A helical surface that mixes nonpolar side chains with clustered charges poses a double problem: a binder must cover the greasy parts while offering partners to the charged groups it takes out of water. Here that surface belongs to beta-alanine--pyruvate aminotransferase from Rhodoferax sp., and the binder is an antibody Fv.

Target sequence: MACAAGIAALDLLEREDGPGRVRALAPFFEQAVHSLNGARHVLDIRNIGLAAGLTIAPLPGEPARRPYEIAMKCWEAGFYVRYGGDTIQLAPPFISEQAEIERLINALGDALQATD

Starting design: VH: EVQLQQSGPELVQPGASVKISCKTSGYNFNILIMHWVKQSHGKSLEWIGGILVGTGFASYKQSFKDKATLTVDKSSSTAYMELNSLTSEDSAVYYCATRSFGYWGQGTLVTVSA VL: DILLTQSPAILSVSPGERVSFSCRASQSVSNLLHWFQQRINGSPRLLIEYASKLASGIPSRFSGSGSGTDFTLTINSVESEDIADYYCQQSKRDPTTFGSGTKLEIK

Here is the predicted structure of the unmutated complex.
Amino acid sequence: MACAAGIAALDLLEREDGPGRVRALAPFFEQAVHSLNGARHVLDIRNIGLAAGLTIAPLPGEPARRPYEIAMKCWEAGFYVRYGGDTIQLAPPFISEQAEIERLINALGDALQATD
Amino acid sequence: EVQLQQSGPELVQPGASVKISCKTSGYNFNILIMHWVKQSHGKSLEWIGGILVGTGFASYKQSFKDKATLTVDKSSSTAYMELNSLTSEDSAVYYCATRSFGYWGQGTLVTVSA
Amino acid sequence: DILLTQSPAILSVSPGERVSFSCRASQSVSNLLHWFQQRINGSPRLLIEYASKLASGIPSRFSGSGSGTDFTLTINSVESEDIADYYCQQSKRDPTTFGSGTKLEIK
């Protein structure tokens, strides 16, 4: 299972200039995720490469509820994000293009706006 | 929902520049990615570029890198595209669009006189 | 750049007829293919996302299908307000590109 998935990912990287695409895409991802600094509930944003974490303002007495609800809304929109404690974590597939990073950011922005 | 209101039509001379505005309401402007699209008369749509409003980071189609400049003014919730060194081939309707092209401005006609 | 070729350039049908629009991509775009309507003197309007997902507020007579390189937009029963140009768009590869367009006319 893991070997087969890893082999397929390496084939795709080589056939599509994967390392070159990651180098071009990482600056865009960094800018896109930090553009959420103005979004509802977002306290802090950190990123390395194509991975990012957002700290979410907690509800009093229920610090884990908001990140969970945000993540579920993203999943309903077709985007998997991780949650834990007071954070949302993004790790889009490293073969993602700018247009699909935009759709992830749209979904996350909507989820942030829609969650009380 | 998101509404995009563009500046009015422009009639300009060759060699001049024009700056088109796209004012946004009904959504948090700072988390938008604003795209710009060219449509020459009777032709299809051509993506020019996009700008991440929150950071001001702009990306351009290669053929427009020396033609278009994208900027934003967060205080007025307005995005801008400047087209320089205009020629008759730049005569077109120009659209702003956002939310992965889910919302579009009404278009701005630019006519470059012969 | 990925070229999207739409055929035919013009479709002419009677009200109530079923009509299909074709979009062919020069290389696979998976399901990252979207459809737009543009009425005369109007702005483009998103109809279908991801090949088959109906956009908010779009009538159910519109549907989309396909994957890879061959995609179809279908209007099950054409109405007079459907007179427009129709464009496909791919988001698989930068730069995003639009198809050549198909004009729908009502007889």

All structures and outcomes here are computed predictions, and real binding may differ. Binder residues are labelled heavy or light and numbered sequentially along each chain. Each variant is made from the parent, the best design so far.

At the start, heavy L52, T55 and F57 lie along the target helix spanning F28 to S35. Heavy CDR3 and the light chain face a charged stretch that includes target E97, E100, E102, R103 and D110.

## Variant 1

Following heavy G54->H with light L32->F, Y50->F and S91->R, the Fv is predicted to bind far more weakly. The hydroxyls of light Y50 and S91, both hydrogen bonded to target E100, are gone. That may leave the carboxylate short of partners, but no reliable pose emerges to confirm it.

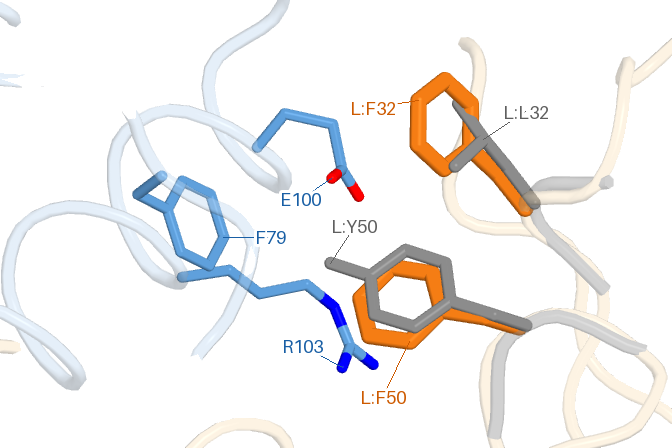
Light Y50->F and L32->F overlaid on the parent's pose near target F79, E100 and R103, with old side chains gray, new ones orange and target residues blue. Dashes in these pictures mark polar contacts in a single prediction; the text follows the consensus of the predictions, so the two can differ.

## Variant 2

Modelled with the target, the variant carrying heavy F57->G and light D94->S seems a far weaker binder. Glycine removes the ring that rests on target F28 and Q31, while serine replaces an acid lying against target Q98. The pose is uncertain, so lost packing is only a plausible cause.

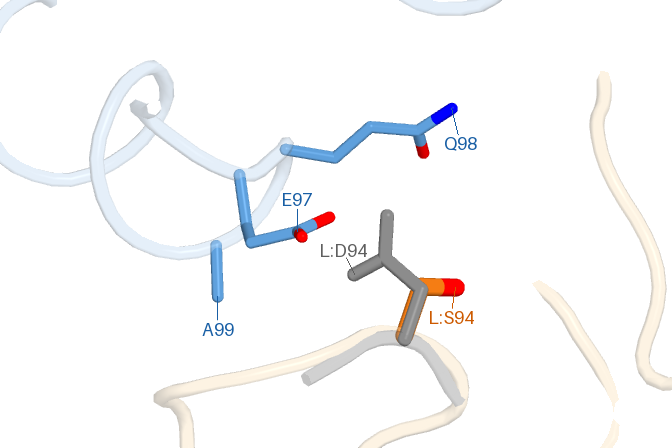
Light D94->S overlaid on the parent's pose, beside target E97, Q98 and A99.

## Variant 3

The binder is changed by heavy N28->H, I33->R, L52->F and T55->A, and predicted binding is severely impaired. The original residues hydrogen bond to target Q31 and the G38 backbone and pack against both helices. Without a trustworthy pose, no single substitution can be blamed.

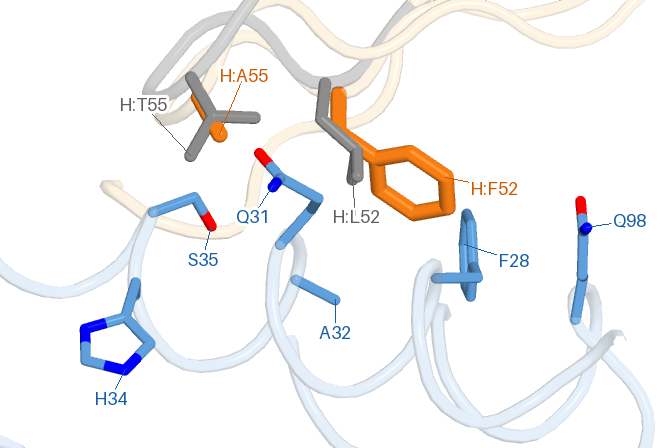
Heavy L52->F and T55->A overlaid on the parent's pose, near target F28, Q31, A32 and S35.

## Variant 4

With light D94->Y, predicted affinity falls below the parent's. Tyrosine removes a negative charge near target E97, adds packing on A99 and hydrogen bonds to E102. However, heavy S100 loses its backbone hydrogen bond to that same glutamate, which may outweigh the gains.

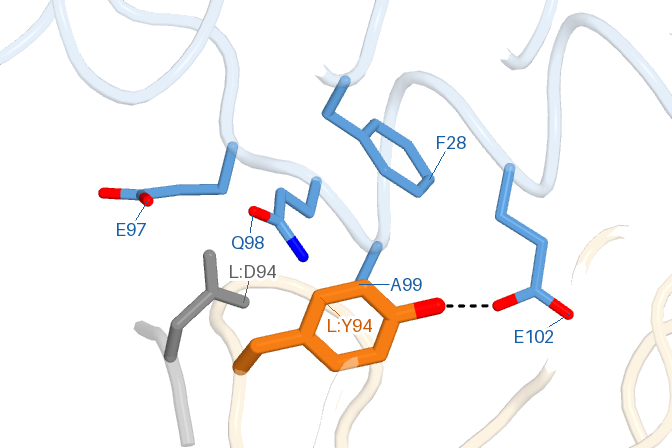
Light D94->Y beside target E97, Q98, A99 and E102.

## Variant 5

For heavy L52->I, the computed verdict is favorable. Both isomers touch target F28, Q31 and A32, so the contacts alone do not explain the gain; branching closer to the backbone may fit this patch better. This variant becomes the parent.

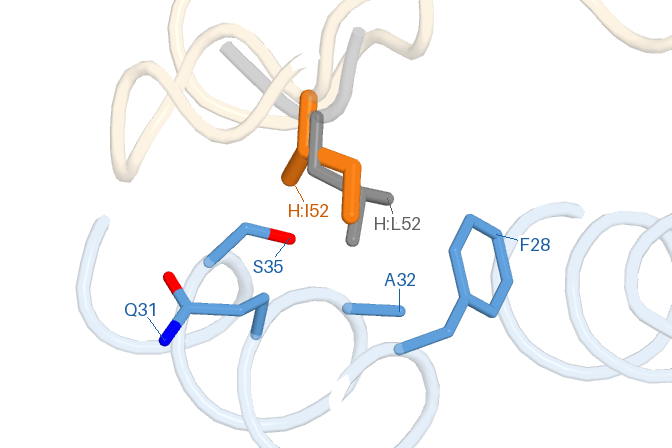
Heavy L52->I beside target F28, Q31, A32 and S35.

## Variant 6

Computed against the parent, heavy I52->S is strongly negative for binding. The Fv can no longer be placed reliably. Serine is probably too small and polar to cover target F28 and A32 as isoleucine does.

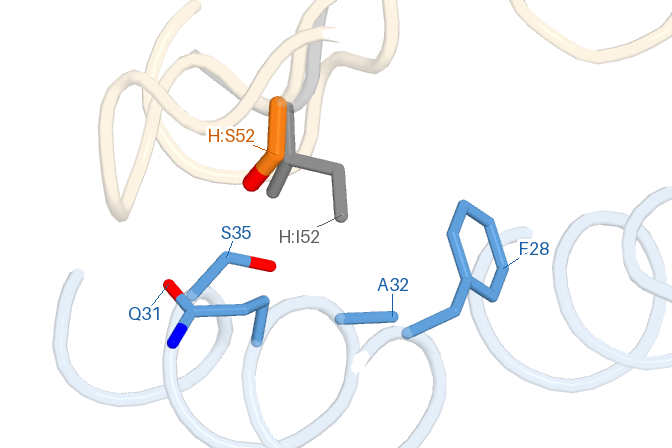
Heavy I52->S overlaid on the parent's pose, near target F28, Q31 and A32.

## Variant 7

After heavy F57->V, the Fv is expected to bind more weakly. Valine still meets target Q31 but no longer reaches F28, suggesting that hydrophobicity here needs the reach of a ring.

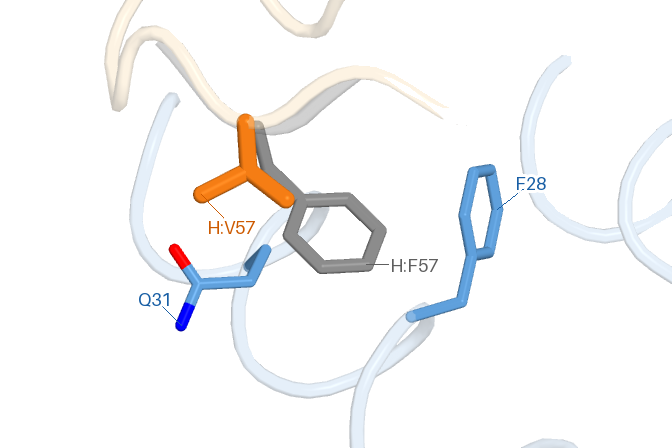
Heavy F57->V beside target F28 and Q31.

## Variant 8

In the modelled complex, heavy N28->E with light D94->A appears to make a much weaker binder. Heavy E28 gives up the hydrogen bond to the target G38 backbone, and light A94 loses the packing on target Q98. Relieving repulsion near target E97 apparently does not compensate.

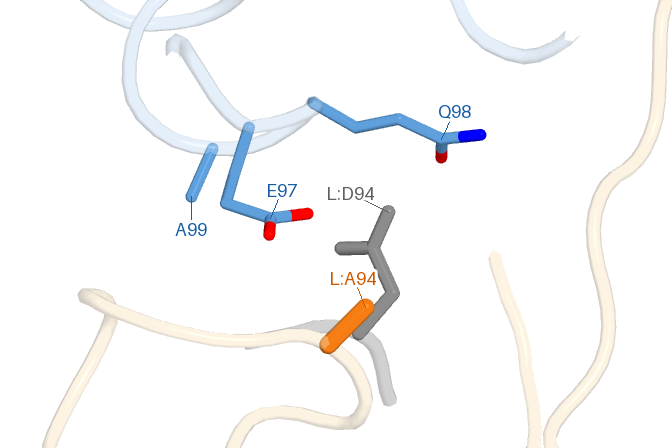
Light D94->A beside target E97, Q98 and A99.

## Variant 9

The substitution is heavy T55->Y, and a large predicted impairment follows. Tyrosine keeps packing against target Q31 and H34 but loses the Q31 hydrogen bond and the S35 contact. A hydroxyl held close to the backbone seems better suited to this helix.

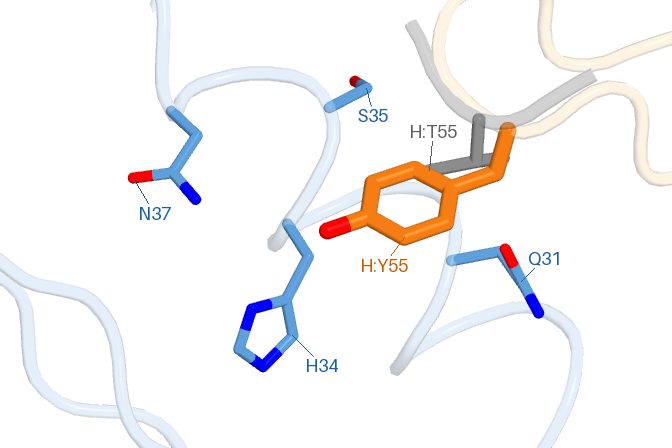
Heavy T55->Y beside target Q31, H34, S35 and N37.

## Variant 10

With heavy N28->H and light S30->Q, S91->K and R93->K, predicted affinity is diminished. In this parent, light S91 hydrogen bonds to target R103, and light R93 forms salt bridges with target E16 and E97. The lysines keep none of these, so conserving a charge need not conserve its bridges. Heavy H28 trades target G38 for Q113, while light Q30 makes no lasting contact.

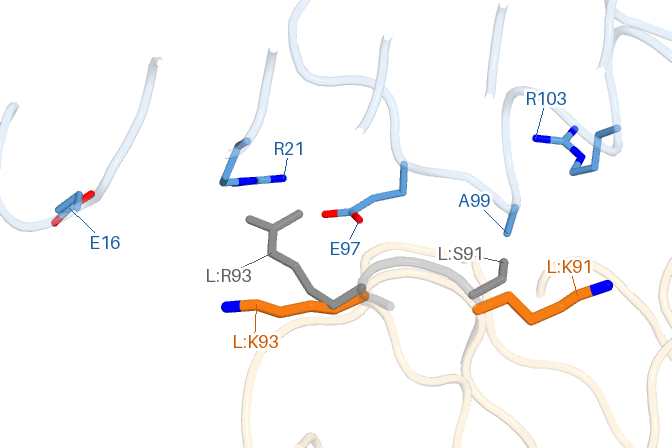
Light R93->K and S91->K among target E16, R21, E97, A99 and R103.

## Variant 11

For heavy I33->L with F57->L, the predicted verdict is strongly unfavorable. Heavy L33 keeps its contact with target E102 and gains F28, but heavy L57 loses target F28, just as valine did. The missing ring is a likely contributor, though the two effects are not separated.

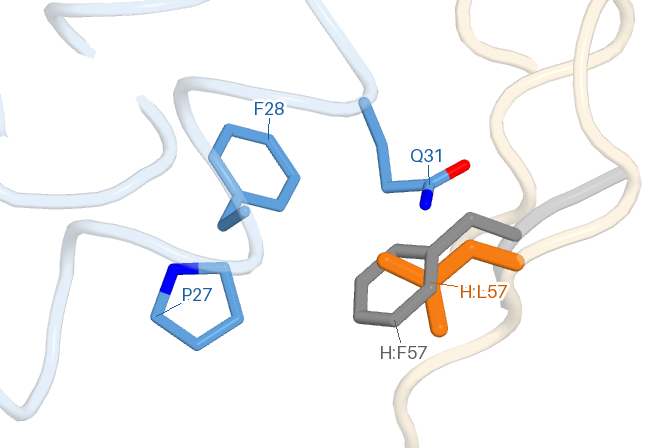
Heavy F57->L beside target P27, F28 and Q31.

## Variant 12

Heavy I33->T, G54->A and F57->Y with light S91->L compute as negative for binding. Heavy Y57 preserves the ring's contacts and heavy A54 settles against target S35. However, heavy T33 only grazes target E102, and light L91 exchanges a hydrogen bond to target R103 for packing on A99. The pose shifts, and heavy S100 loses its backbone bond to target E102, leaving several possible causes.

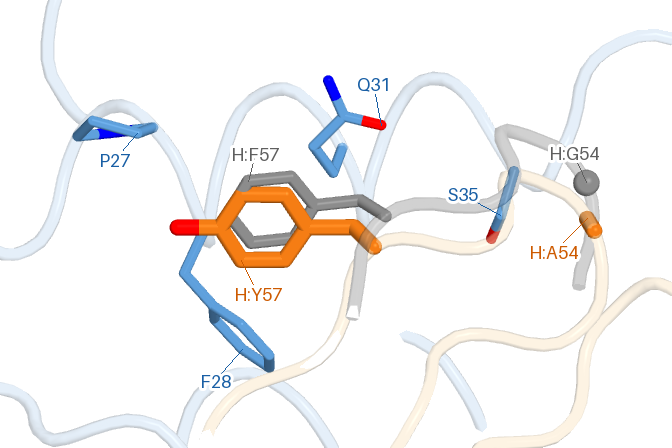
Heavy F57->Y and G54->A beside target P27, F28, Q31 and S35.

## Variant 13

Following heavy I33->M, I52->T and R99->G with light L32->D, predicted binding is far weaker, and no dependable pose is found. Glycine cannot keep the salt bridge to target D110, threonine brings polarity to the target F28 patch, and aspartate would put an acid beside target E100. Any of these could hurt.

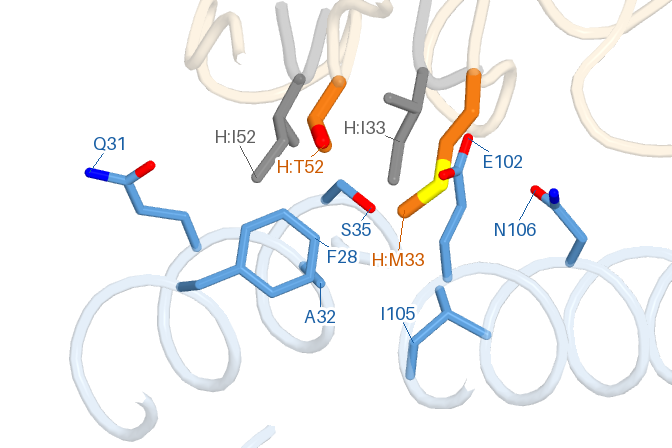
Heavy I52->T and I33->M near target F28, A32, E102 and I105.

## Variant 14

Once modelled, the variant with heavy N30->L, R99->S and S100->R plus light K53->I looks a far weaker binder. Its placement is unresolved. In the parent, heavy N30 and light K53 hardly engage the target, whereas heavy R99 and S100 together hold target E102, R103, N106 and D110. Replacing the latter pair is the likelier cause.

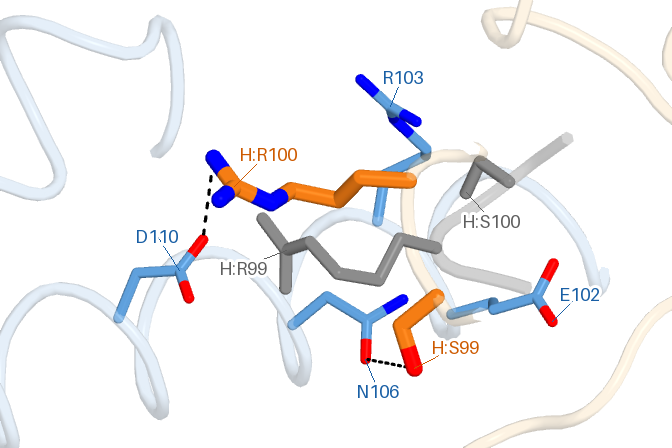
Heavy S100->R and R99->S near target E102, R103, N106 and D110.

## Variant 15

The binder receives heavy I33->F and S100->A, and predicted binding is enhanced. Where isoleucine meets only target E102, phenylalanine also reaches F28, A32 and I105, spanning both helices. Heavy A100 loses the hydrogen bond to target N106 but keeps the backbone bond to E102 and the packing on R103. Elsewhere, heavy S59 gains a hydrogen bond to target Q98 and heavy I31 sheds some packing. The ring plausibly helps, although neither substitution is tested alone. Both carry forward.

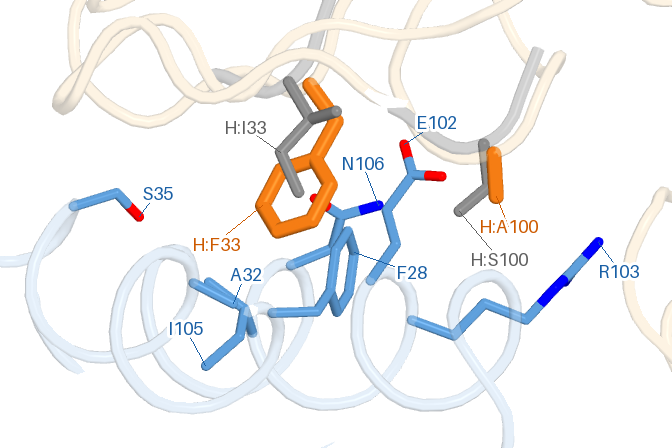
Heavy I33->F and S100->A among target F28, A32, E102, R103, I105 and N106.

## Variant 16

With light S30->G, predicted affinity stays about level with the parent's. Neither residue makes a persistent contact with the target, and the parent is kept.

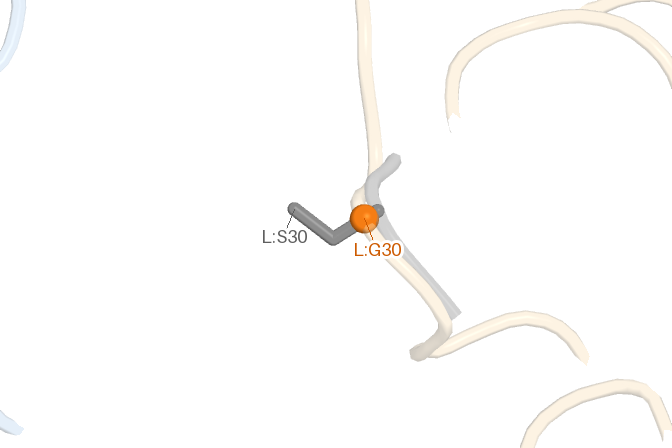
Light S30->G, with no target residue near enough to draw.

## Variant 17

For heavy V53->S and G56->E with light S30->G and K92->N, the computed verdict is favorable. Of the new residues, only light N92 even brushes the target, at E97, so direct contacts explain little. Heavy T55 gains a hydrogen bond to the target Q31 backbone, perhaps because its altered neighbors adjust the loop. All four substitutions enter the parent.

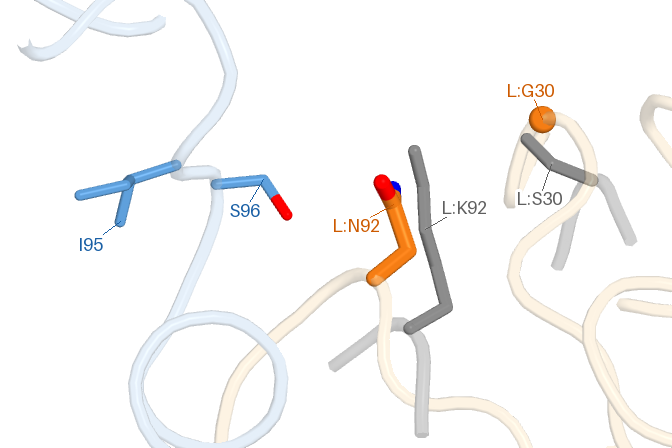
Light K92->N and S30->G with target I95 and S96.

## Variant 18

Computed against the parent, heavy A100->K with light N92->K is strongly negative for binding. Light K92 merely skims target E97, as asparagine does. Heavy K100 adds packing on target E102 but brings bulk and positive charge beside R103. Despite new contacts elsewhere, light E49 loses its salt bridge to target R103, light H34 its packing there, and light Y50 its hydrogen bond to target E100. Disruption of this network probably contributes.

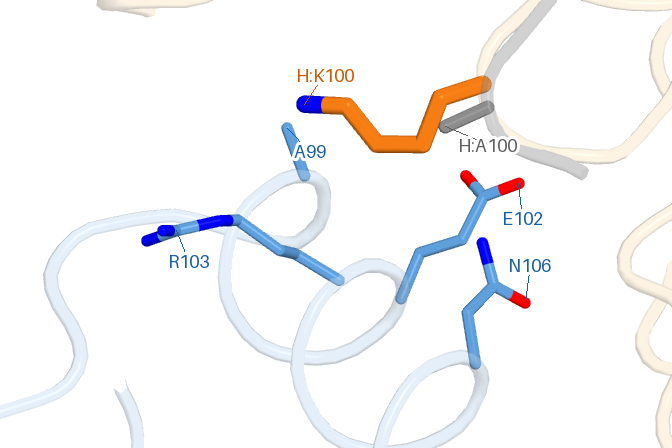
Heavy A100->K beside target A99, E102, R103 and N106.

## What the target wants

The best design is variant 17, predicted to bind far better than the start. It carries heavy I33->F, L52->I, V53->S, G56->E and S100->A, with light S30->G and K92->N.

Final design: VH: EVQLQQSGPELVQPGASVKISCKTSGYNFNILFMHWVKQSHGKSLEWIGGIISGTEFASYKQSFKDKATLTVDKSSSTAYMELNSLTSEDSAVYYCATRAFGYWGQGTLVTVSA VL: DILLTQSPAILSVSPGERVSFSCRASQSVGNLLHWFQQRINGSPRLLIEYASKLASGIPSRFSGSGSGTDFTLTINSVESEDIADYYCQQSNRDPTTFGSGTKLEIK

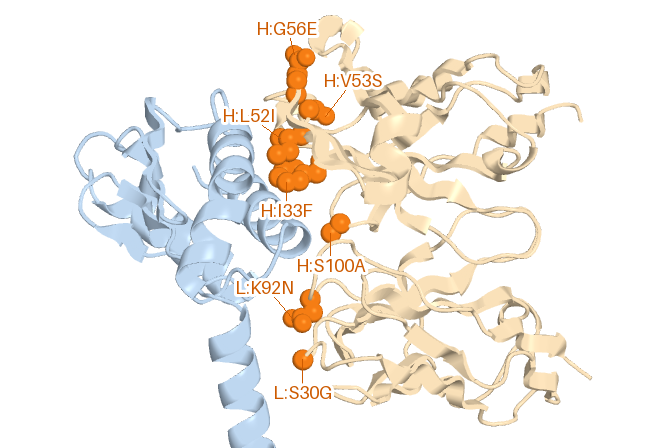
The final complex, with the target pale blue, the binder pale orange and side chains that differ from the start as orange spheres.

The predictions favor a well-fitted nonpolar cluster around target F28: isoleucine at heavy 52 and phenylalanines at heavy 33 and 57. Beside it, the short hydroxyl side chain of heavy T55 suits target Q31.

On the charged helix, they favor precise polar partners. Heavy Y27 and R99 hold target D110, heavy H35 and the heavy CDR3 backbone hold target E102, light H34 and E49 hold target R103, and light Y50 and S91 hold target E100. A small residue at heavy 100 appears to leave room for this network.

They argue against serine at heavy 52, losing the ring at heavy 57, and tyrosine at heavy 55 or light 94, where aspartate remains preferred despite the nearby target E97. On the less direct evidence of combined substitutions, long cationic side chains at heavy 100 and light 91 are also best avoided.